The target is an acylphosphatase from Emiliania huxleyi.

Target sequence: MSKATARLSRAHIFVSGRVQGVYYRDTTKAKGERLGLTGVAYNLADKRVEIVAEGPKAAIETLVEWCWKGPEGAHEVGFSNKLTRKRHVSGVEVRWELEEELGAAHQYAGFLNGGTKSS

Starting binder sequence: EEEEEEEEIELELLKSPIEVRFLRFTIYLQRDPNDSEDEDEEDEGKRRWEIRYYRKGKPDYTDVYFRAKNLKEVFEKLLEVMREMLEEEEEEQ

A model of the two together, with the target as the first chain:
Amino acid sequence: MSKATARLSRAHIFVSGRVQGVYYRDTTKAKGERLGLTGVAYNLADKRVEIVAEGPKAAIETLVEWCWKGPEGAHEVGFSNKLTRKRHVSGVEVRWELEEELGAAHQYAGFLNGGTKSS
Amino acid sequence: EEEEEEEEIELELLKSPIEVRFLRFTIYLQRDPNDSEDEDEEDEGKRRWEIRYYRKGKPDYTDVYFRAKNLKEVFEKLLEVMREMLEEEEEEQ
């Protein structure tokens, strides 16, 4: 029986564009859950969305590529309305936390819509 | 003619990134090989670019993906990232 331990990755993803008020956090939650990730999505004061995602690195990389999608990304996870049609992504920044900085356990039990983050 | 020269430079940056050393950072800039044509009108004429950087002595890295329509915008973004590095260095003191 293999004793290999799956390694946890964590990334902080910052999404720029018309991404607030367009269901970005709710659709990110849905996508993260489908990918088996845990984490949180926040609106930031500078109009970006911050996503903290925990799980296999390949799944987080899939989430990062999804982050580029506008209305079609929302539609993929069941959101299609007047507000989601306005969404547009202009940039994505990913800050990776490597294994040596991570604790032994997940910081999040599921994937959450975290509301607005003060900073 | 100038558009052709710029396009050639951009294609070379798809094949090989530029490496820049700045403060305690090593920075790689390249055209994003995952780039594709977008149907969104706001992205017309733009290509995806990647800046990846590492801080000396730290295993963590950051990927900055962005769209730009020409090399001027690409290097403006690079300078913006480098300014953020200066701010990060000051906060550690």
């Amino acid at each position: 029986m293999s004793k290999a331990t799956a390694r946890l990755s964590r990334a902080h993803i910052f999404v720029s564009g018309r991404v607030q008020g367009v269901y970005y956090r709710d659709t990110t939650k849905a996508k993260g859950e489908r990918l088996g990730l845990t984490g949180v999505a926040y609106n930031l004061a500078d109009k970006r969305v911050e996503i903290v995602a925990e799980g296999p690195k390949a799944a987080i990389e899939t989430l990062v590529e999804w982050c580029w999608k506008g209305p079609e990304g929302a539609h993929e996870v069941g959101f299609s309305n007047k507000l989601t049609r306005k969404r547009h992504v202009s940039g994505v920044e990913v800050r990776w936390e490597l294994e040596e900085e991570l604790g032994a356990a997940h910081q999040y039990a599921g994937f959450l819509n975290g509301g607005t983050k003060s900073s | 003619e100038e558009e052709e020269e710029e396009e050639e430079i951009e294609l070379e940056l798809l094949k090989s990134p530029i490496e820049v050393r700045f403060l305690r950072f090593t920075i790689y800039l390249q055209r994003d090989p995952n780039d594709s044509e977008d149907e969104d009108e706001e992205d017309e004429g733009k290509r995806r670019w990647e800046i990846r950087y590492y801080r000396k002595g730290k295993p963590d890295y950051t990927d900055v993906y962005f769209r730009a329509k020409n090399l001027k915008e690409v290097f403006e973004k690079l300078l913006e990232v480098m300014r953020e590095m200066l701010e990060e260095e000051e906060e550690e003191q």

Every structure and binding outcome described here came from computation, and nothing was measured in the lab.

## Variant 1: D40H, Y61S and Y65R

The first variant combined D40H, Y61S and Y65R, and the modelled interaction became much weaker than that of the starting design, the running best.

The binder could no longer be placed reliably, so only the old contacts offer clues. Its loop residue D40 had merely grazed the target's H88, but both tyrosines, on its fourth strand, had been heavily involved. Y61 hydrogen-bonded to the target's K57 and lay against W96, while Y65 rested on the target's W68, V92 and V94. Both also made backbone hydrogen bonds to a target strand. Swapping these rings for a small serine and a charged arginine plausibly cost a lot of packing, though no single mutation can be blamed.

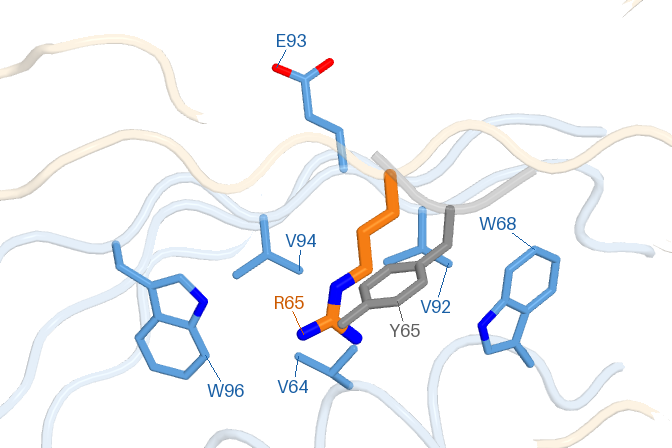
Y65R laid onto the earlier pose near target W68, V92 and V94, with the old side chain in gray, the new one in orange and target residues in blue. Dashes in these pictures mark polar contacts in a single prediction; the text follows the consensus of the predictions, so the two can differ.

## Variant 2: Y61K, F66M and R67K

Changing the fourth strand with Y61K, F66M and R67K produced a large predicted loss, with no dependable model of the complex.

The binder's F66 had only skimmed the target, whereas R67 had leaned on the target's W68 and hydrogen-bonded to the backbone of V89. A lysine at binder position 61 has no ring to offer the target's W96 and might be repelled by K57. That is a reasonable suspect, but the other mutations could have contributed.

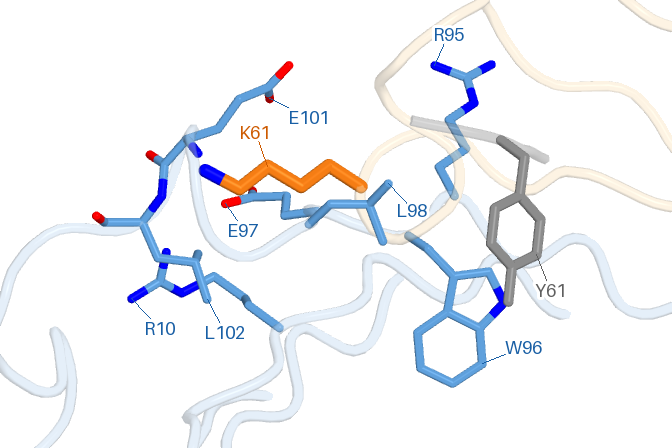
Y61K laid onto the earlier pose, with target residues including R95, W96 and L98.

## Variant 3: Y61F

On its own, Y61F was predicted to be harmful.

Phenylalanine is tyrosine without the hydroxyl. The hydrogen bond to the target's K57 disappeared, as did the backbone bond to W96, and the ring only brushed V94, R95 and W96. The hydroxyl may therefore help hold this end of the binder's strand in place.

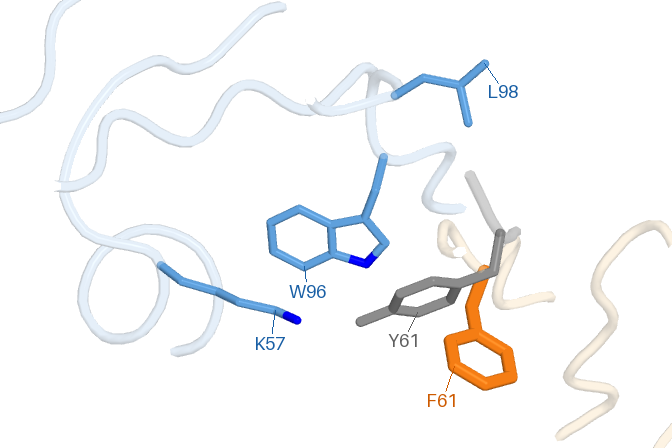
Y61F beside target K57, W96 and L98.

## Variant 4: E42Y

The loop mutation E42Y underperformed the running best in silico.

The binder's E42 had formed a salt bridge with the target's R18 while touching H88. Tyrosine kept the H88 contact but could not replace the charge pairing, which probably explains the loss.

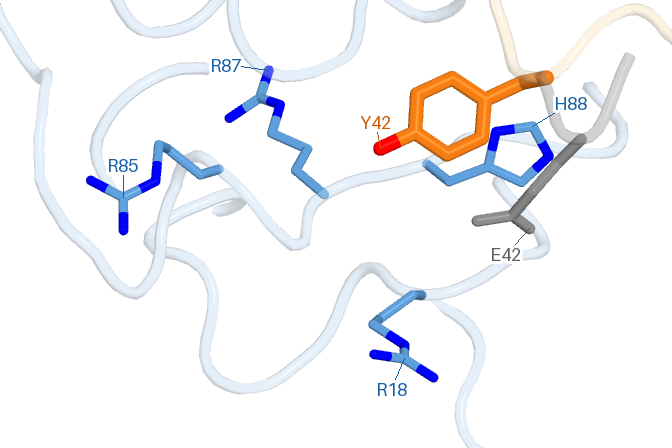
E42Y with target residues including R18 and H88.

## Variant 5: D40N, R48I and Y53P

With D40N, R48I and Y53P together, the design was expected to be a far weaker binder, and its position on the target became uncertain.

R48, on the binder's third strand, had made a salt bridge to the target's E65 and rested against W68. Isoleucine is shorter and uncharged. The binder's Y53 had no regular contact with the target, but proline lacks the backbone NH that strands use to pair and could have disturbed the fold. These effects cannot be separated from each other or from D40N.

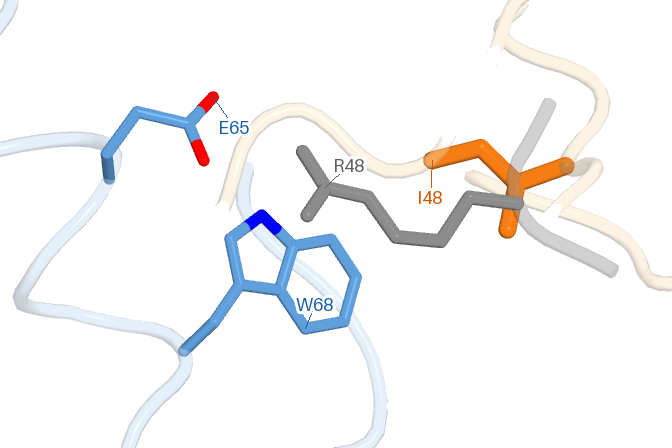
R48I laid onto the earlier pose beside target E65 and W68.

## Variant 6: T62R

T62R, on the fourth strand, weakened the modelled interaction.

The binder's threonine had sat against the target's E93 and R95. An arginine might have paired with E93, but it lost that contact and lay beside R95 instead. Repulsion between the positive charges is the likely cost.

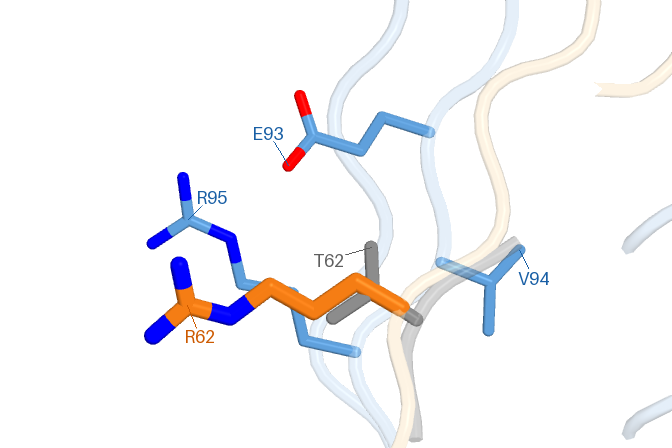
T62R next to target E93, V94 and R95.

## Variant 7: R48A

The single mutation R48A brought a large predicted loss.

No trustworthy pose emerged. Alanine can neither pair with the target's E65 nor cover much of W68, while arginine's charged tip and long stem had done both. With nothing else changed, this was good evidence that the modelled interface depended on the binder's R48.

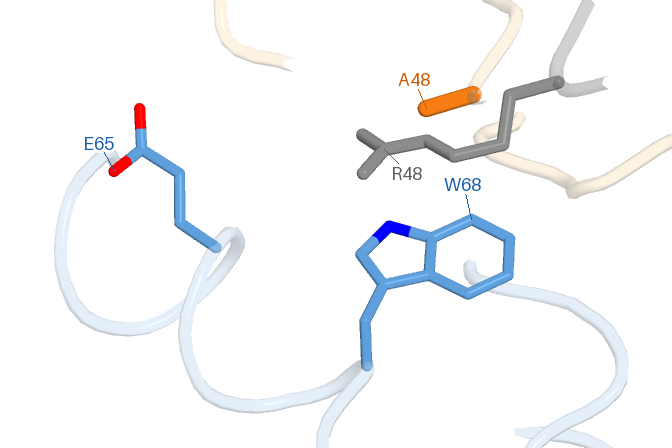
R48A facing target E65 and W68.

## Variant 8: R67K

R67K alone was predicted to be harmless, though it offered no gain and was not kept.

Lysine still lay against the target's W68 but gave up the hydrogen bond to the V89 backbone. That bond seems dispensable, which suggests that variant 2 suffered mainly from its other mutations.

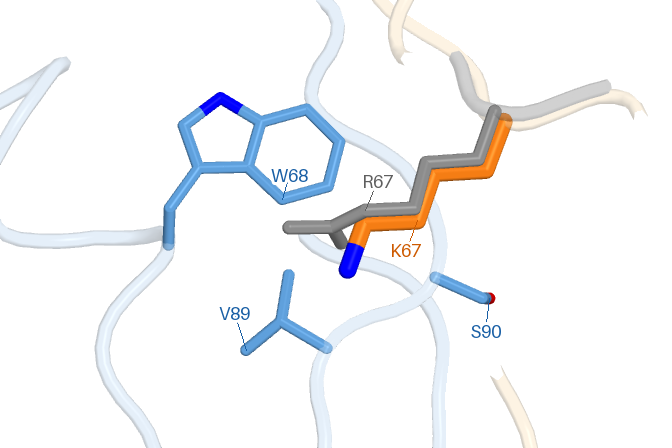
R67K near target W68, V89 and S90.

## Variant 9: Y61M

Y61M underperformed badly in silico, leaving no convincing binding pose.

Methionine is hydrophobic, but it has neither a flat ring for the target's W96 nor a hydroxyl for K57. Taken with the milder loss from phenylalanine, this suggests that both parts of the binder's tyrosine mattered.

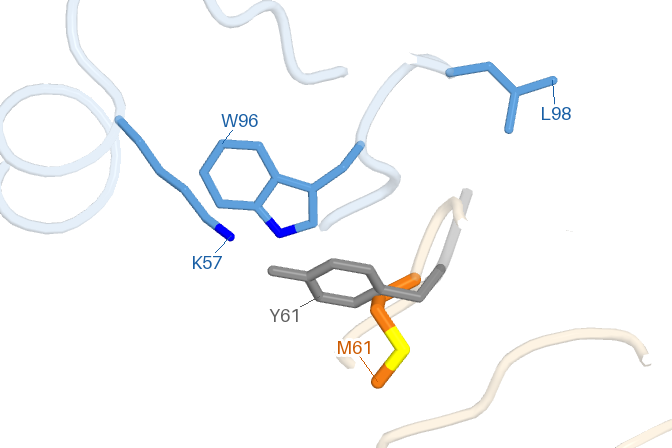
Y61M beside target K57, W96 and L98.

## Variant 10: P59R

P59R made the modelled interaction much stronger, and this variant became the running best.

In the loop leading into the binder's fourth strand, proline had touched the target's L98. Arginine instead formed a salt bridge with the target's E100, and the neighbouring binder residue D60 gained contacts with W96 and E97. A positive charge suits this acidic stretch of the target, and removing the rigid proline may also have let the loop settle closer.

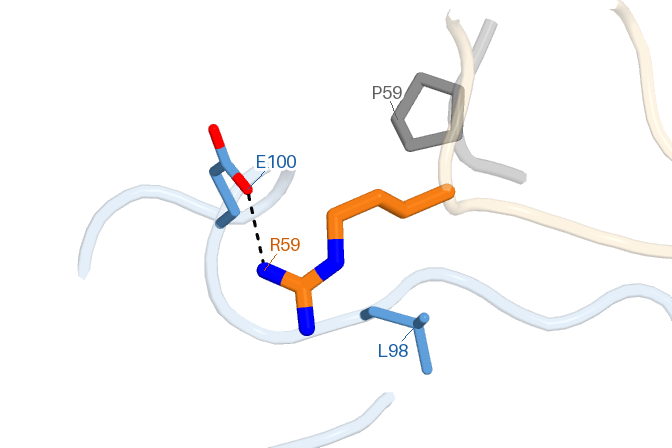
P59R with target L98 and E100.

## Variant 11: S16N, D40Y and E50A

Adding S16N, D40Y and E50A gave a further predicted gain, and all three were carried forward with P59R as the new running best.

Binder positions 16 and 50 made no lasting contact with the target before or after. At position 40, aspartate had touched only the target's H88, whereas tyrosine also spread over G70 and P71 and hydrogen-bonded to the G70 backbone. The binder's D38 also no longer sat near the similarly charged target E72. The tyrosine is the most obvious explanation, but it was never tested alone.

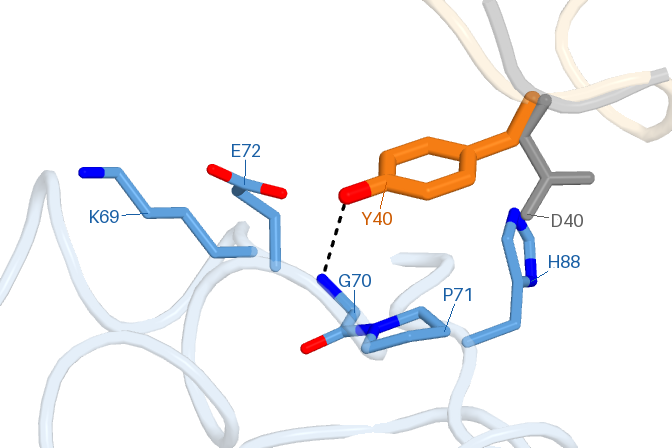
D40Y among target residues including G70, P71 and H88.

## Variant 12: E42Y on the updated binder

Applied to the new running best, E42Y was expected to make a weaker binder.

The salt bridge to the target's R18 vanished again, and this time the tyrosine found no consistent contact at all. Its neighbours suffered too: the binder's Y40 left the target's P71, and D43 lost its hydrogen bond and packing with H88. The glutamate may help anchor the whole loop.

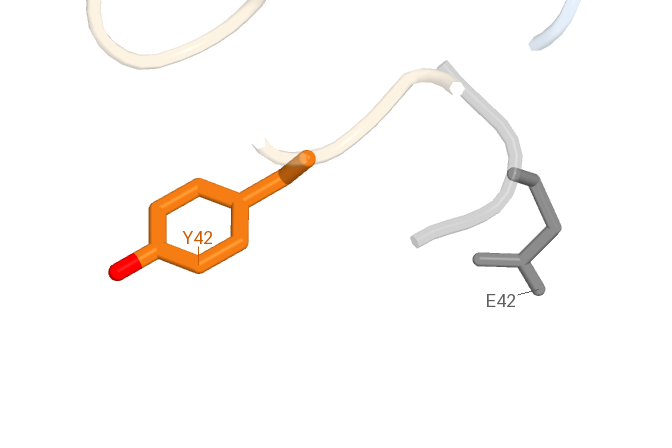
E42Y, with the old binder laid onto the new pose and no target residue close enough to draw.

## Variant 13: E84R

E84R, in the binder's second helix, left the modelled interaction essentially unchanged and was not adopted.

Glutamate had made no stable contact. Arginine reached the target's E93 to form a salt bridge, but also came near the positive R95. The attraction and repulsion may have cancelled.

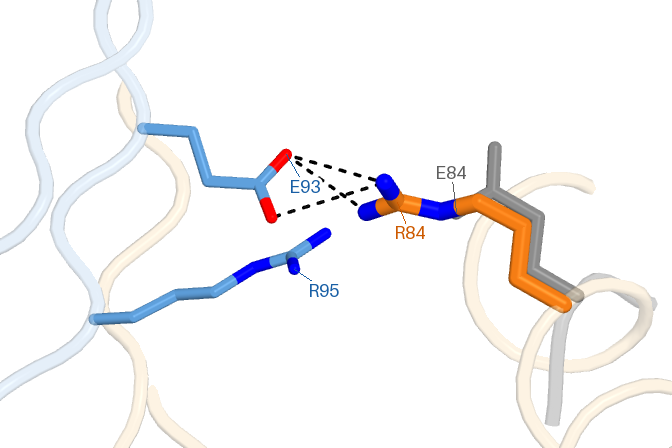
E84R near target E93 and R95.

## Variant 14: D43T, D60E and Y61A

The combination of D43T, D60E and Y61A was predicted to be very harmful, and the complex could not be modelled with confidence.

The binder's D43 had hydrogen-bonded to the target's H88. D60 had touched the target's W96 and E97 and bonded to the L98 backbone, while Y61 had engaged K57, W96 and L98. Given the earlier single mutations at position 61, alanine there could account for much of the loss, so little can be concluded about the other two.

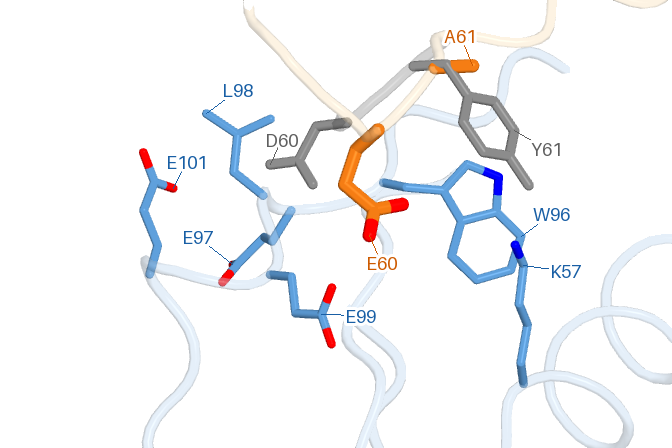
D60E and Y61A with target residues including K57, W96, E97 and L98.

## Variant 15: E6D

E6D made no real difference in silico, so the running best stood.

Neither acid at this position in the binder's first helix engaged the target. The binder's Y61 picked up some packing against the target's K57, with no evident benefit.

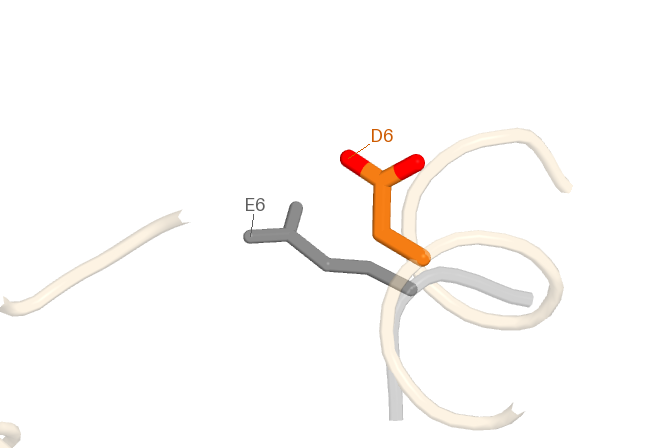
E6D, with no target residue close enough to draw.

## Variant 16: Y40H, R48Y and R59Y

The modelled interaction weakened sharply with Y40H, R48Y and R59Y.

The binder shifted on the target. Its H40 kept contact with the target's H88 but not G70 or P71. Y48 touched and hydrogen-bonded to the target's W68 but lacked the salt bridge to E65, and the binder's N34 lost its hydrogen bond to that glutamate too. R59 had only been grazing the target's L98, E100 and E101 in the running best, and Y59 lay against H12, R95 and E97 instead. The binder's R55 also ended up near the target's positive R95. Losing the charge at position 48 fits the R48A result, but any of the mutations may have contributed.

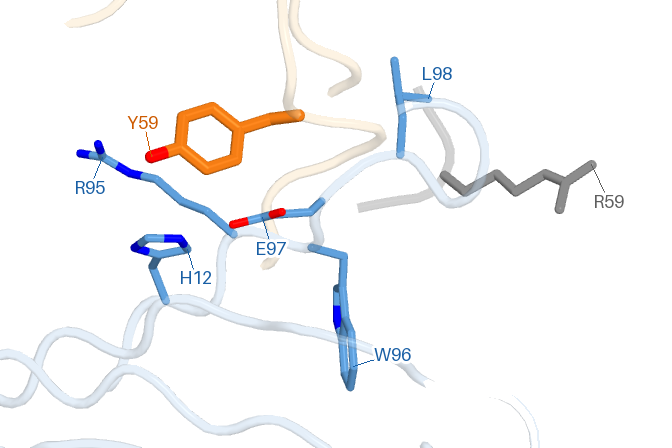
R59Y near target H12, R95 and E97, with the old binder laid onto the new pose.

## Variant 17: D60S, D63L and F66L

A steep predicted loss followed D60S, D63L and F66L, with no reliable placement of the binder.

Serine removed the charge of the binder's D60 near the target's E101, which might have helped, but it offers less surface to W96 and E97. The binder's D63 had paired backbones with the target's V94 and hydrogen-bonded to W96, and a leucine side chain cannot make the latter bond. F66 had been peripheral, though it may have supported the binder's own fold. The individual effects remain unknown.

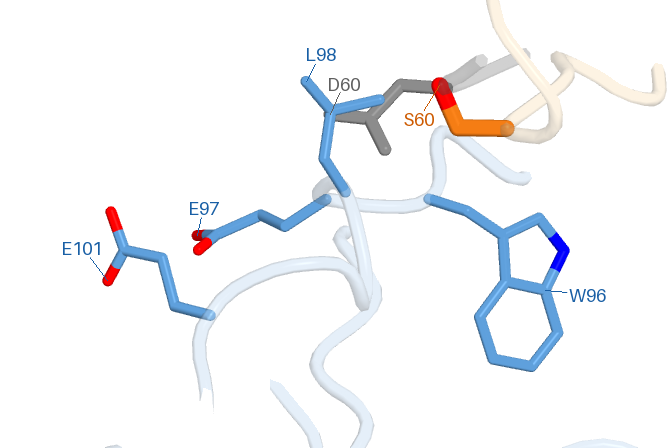
D60S beside target W96, E97, L98 and E101.

## Variant 18: D63N

D63N underperformed the running best in silico.

Asparagine preserved the backbone pairing with the target's V94 but lost the hydrogen bond to W96. The binder's D60 also lost its packing against the target's W96 and E97, and N34 its hydrogen bond to E65. A charged aspartate is probably a better acceptor for the tryptophan's ring NH than a neutral amide.

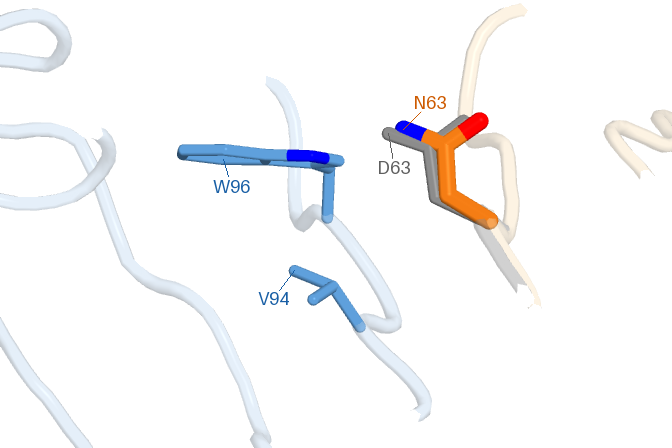
D63N with target V94 and W96.

## The resulting design

The best design overall was variant 11, carrying S16N, D40Y, E50A and P59R. It had a confidently modelled interface and was expected to be a much stronger binder than the starting design.

Final binder sequence: EEEEEEEEIELELLKNPIEVRFLRFTIYLQRDPNDSEDEYEEDEGKRRWAIRYYRKGKRDYTDVYFRAKNLKEVFEKLLEVMREMLEEEEEEQ

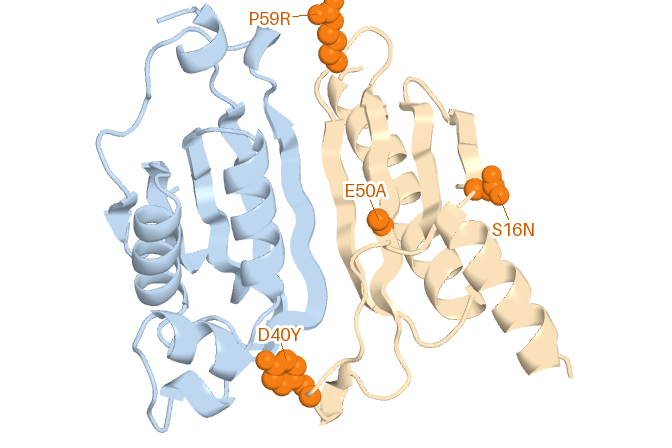
The final complex, with the target in pale blue, the binder in pale orange and side chains that differ from the start as orange spheres.

## What this target wants

The predictions favor a binder strand that pairs with the target's backbone at V92, V94 and W96. Along it, they prefer tyrosine at binder position 61, with a ring for the target's W96 and a hydroxyl for K57, and aspartate at 63 to hydrogen-bond with W96. The binder's Y65 covers the target's W68, V92 and V94, although it was never mutated alone. Binder position 67 accepts arginine or lysine against W68.

Around that strand, the models favor complementary charges: arginine at binder position 48 for the target's E65, and glutamate at 42 for R18. Arginine at 59, near the target's acidic E100 and E101, gave the largest predicted gain, though its salt bridge did not persist in later models. Tyrosine at binder position 40 looks well suited to the target's G70, P71 and H88, with the caveat that it arrived alongside other mutations.

The predictions argue against replacing the binder's Y61, even with phenylalanine, and against removing the charges at 42, 48 or 63. They also discourage putting arginine beside the target's R95, which was harmful from binder position 62 and brought no gain from 84, despite a new salt bridge.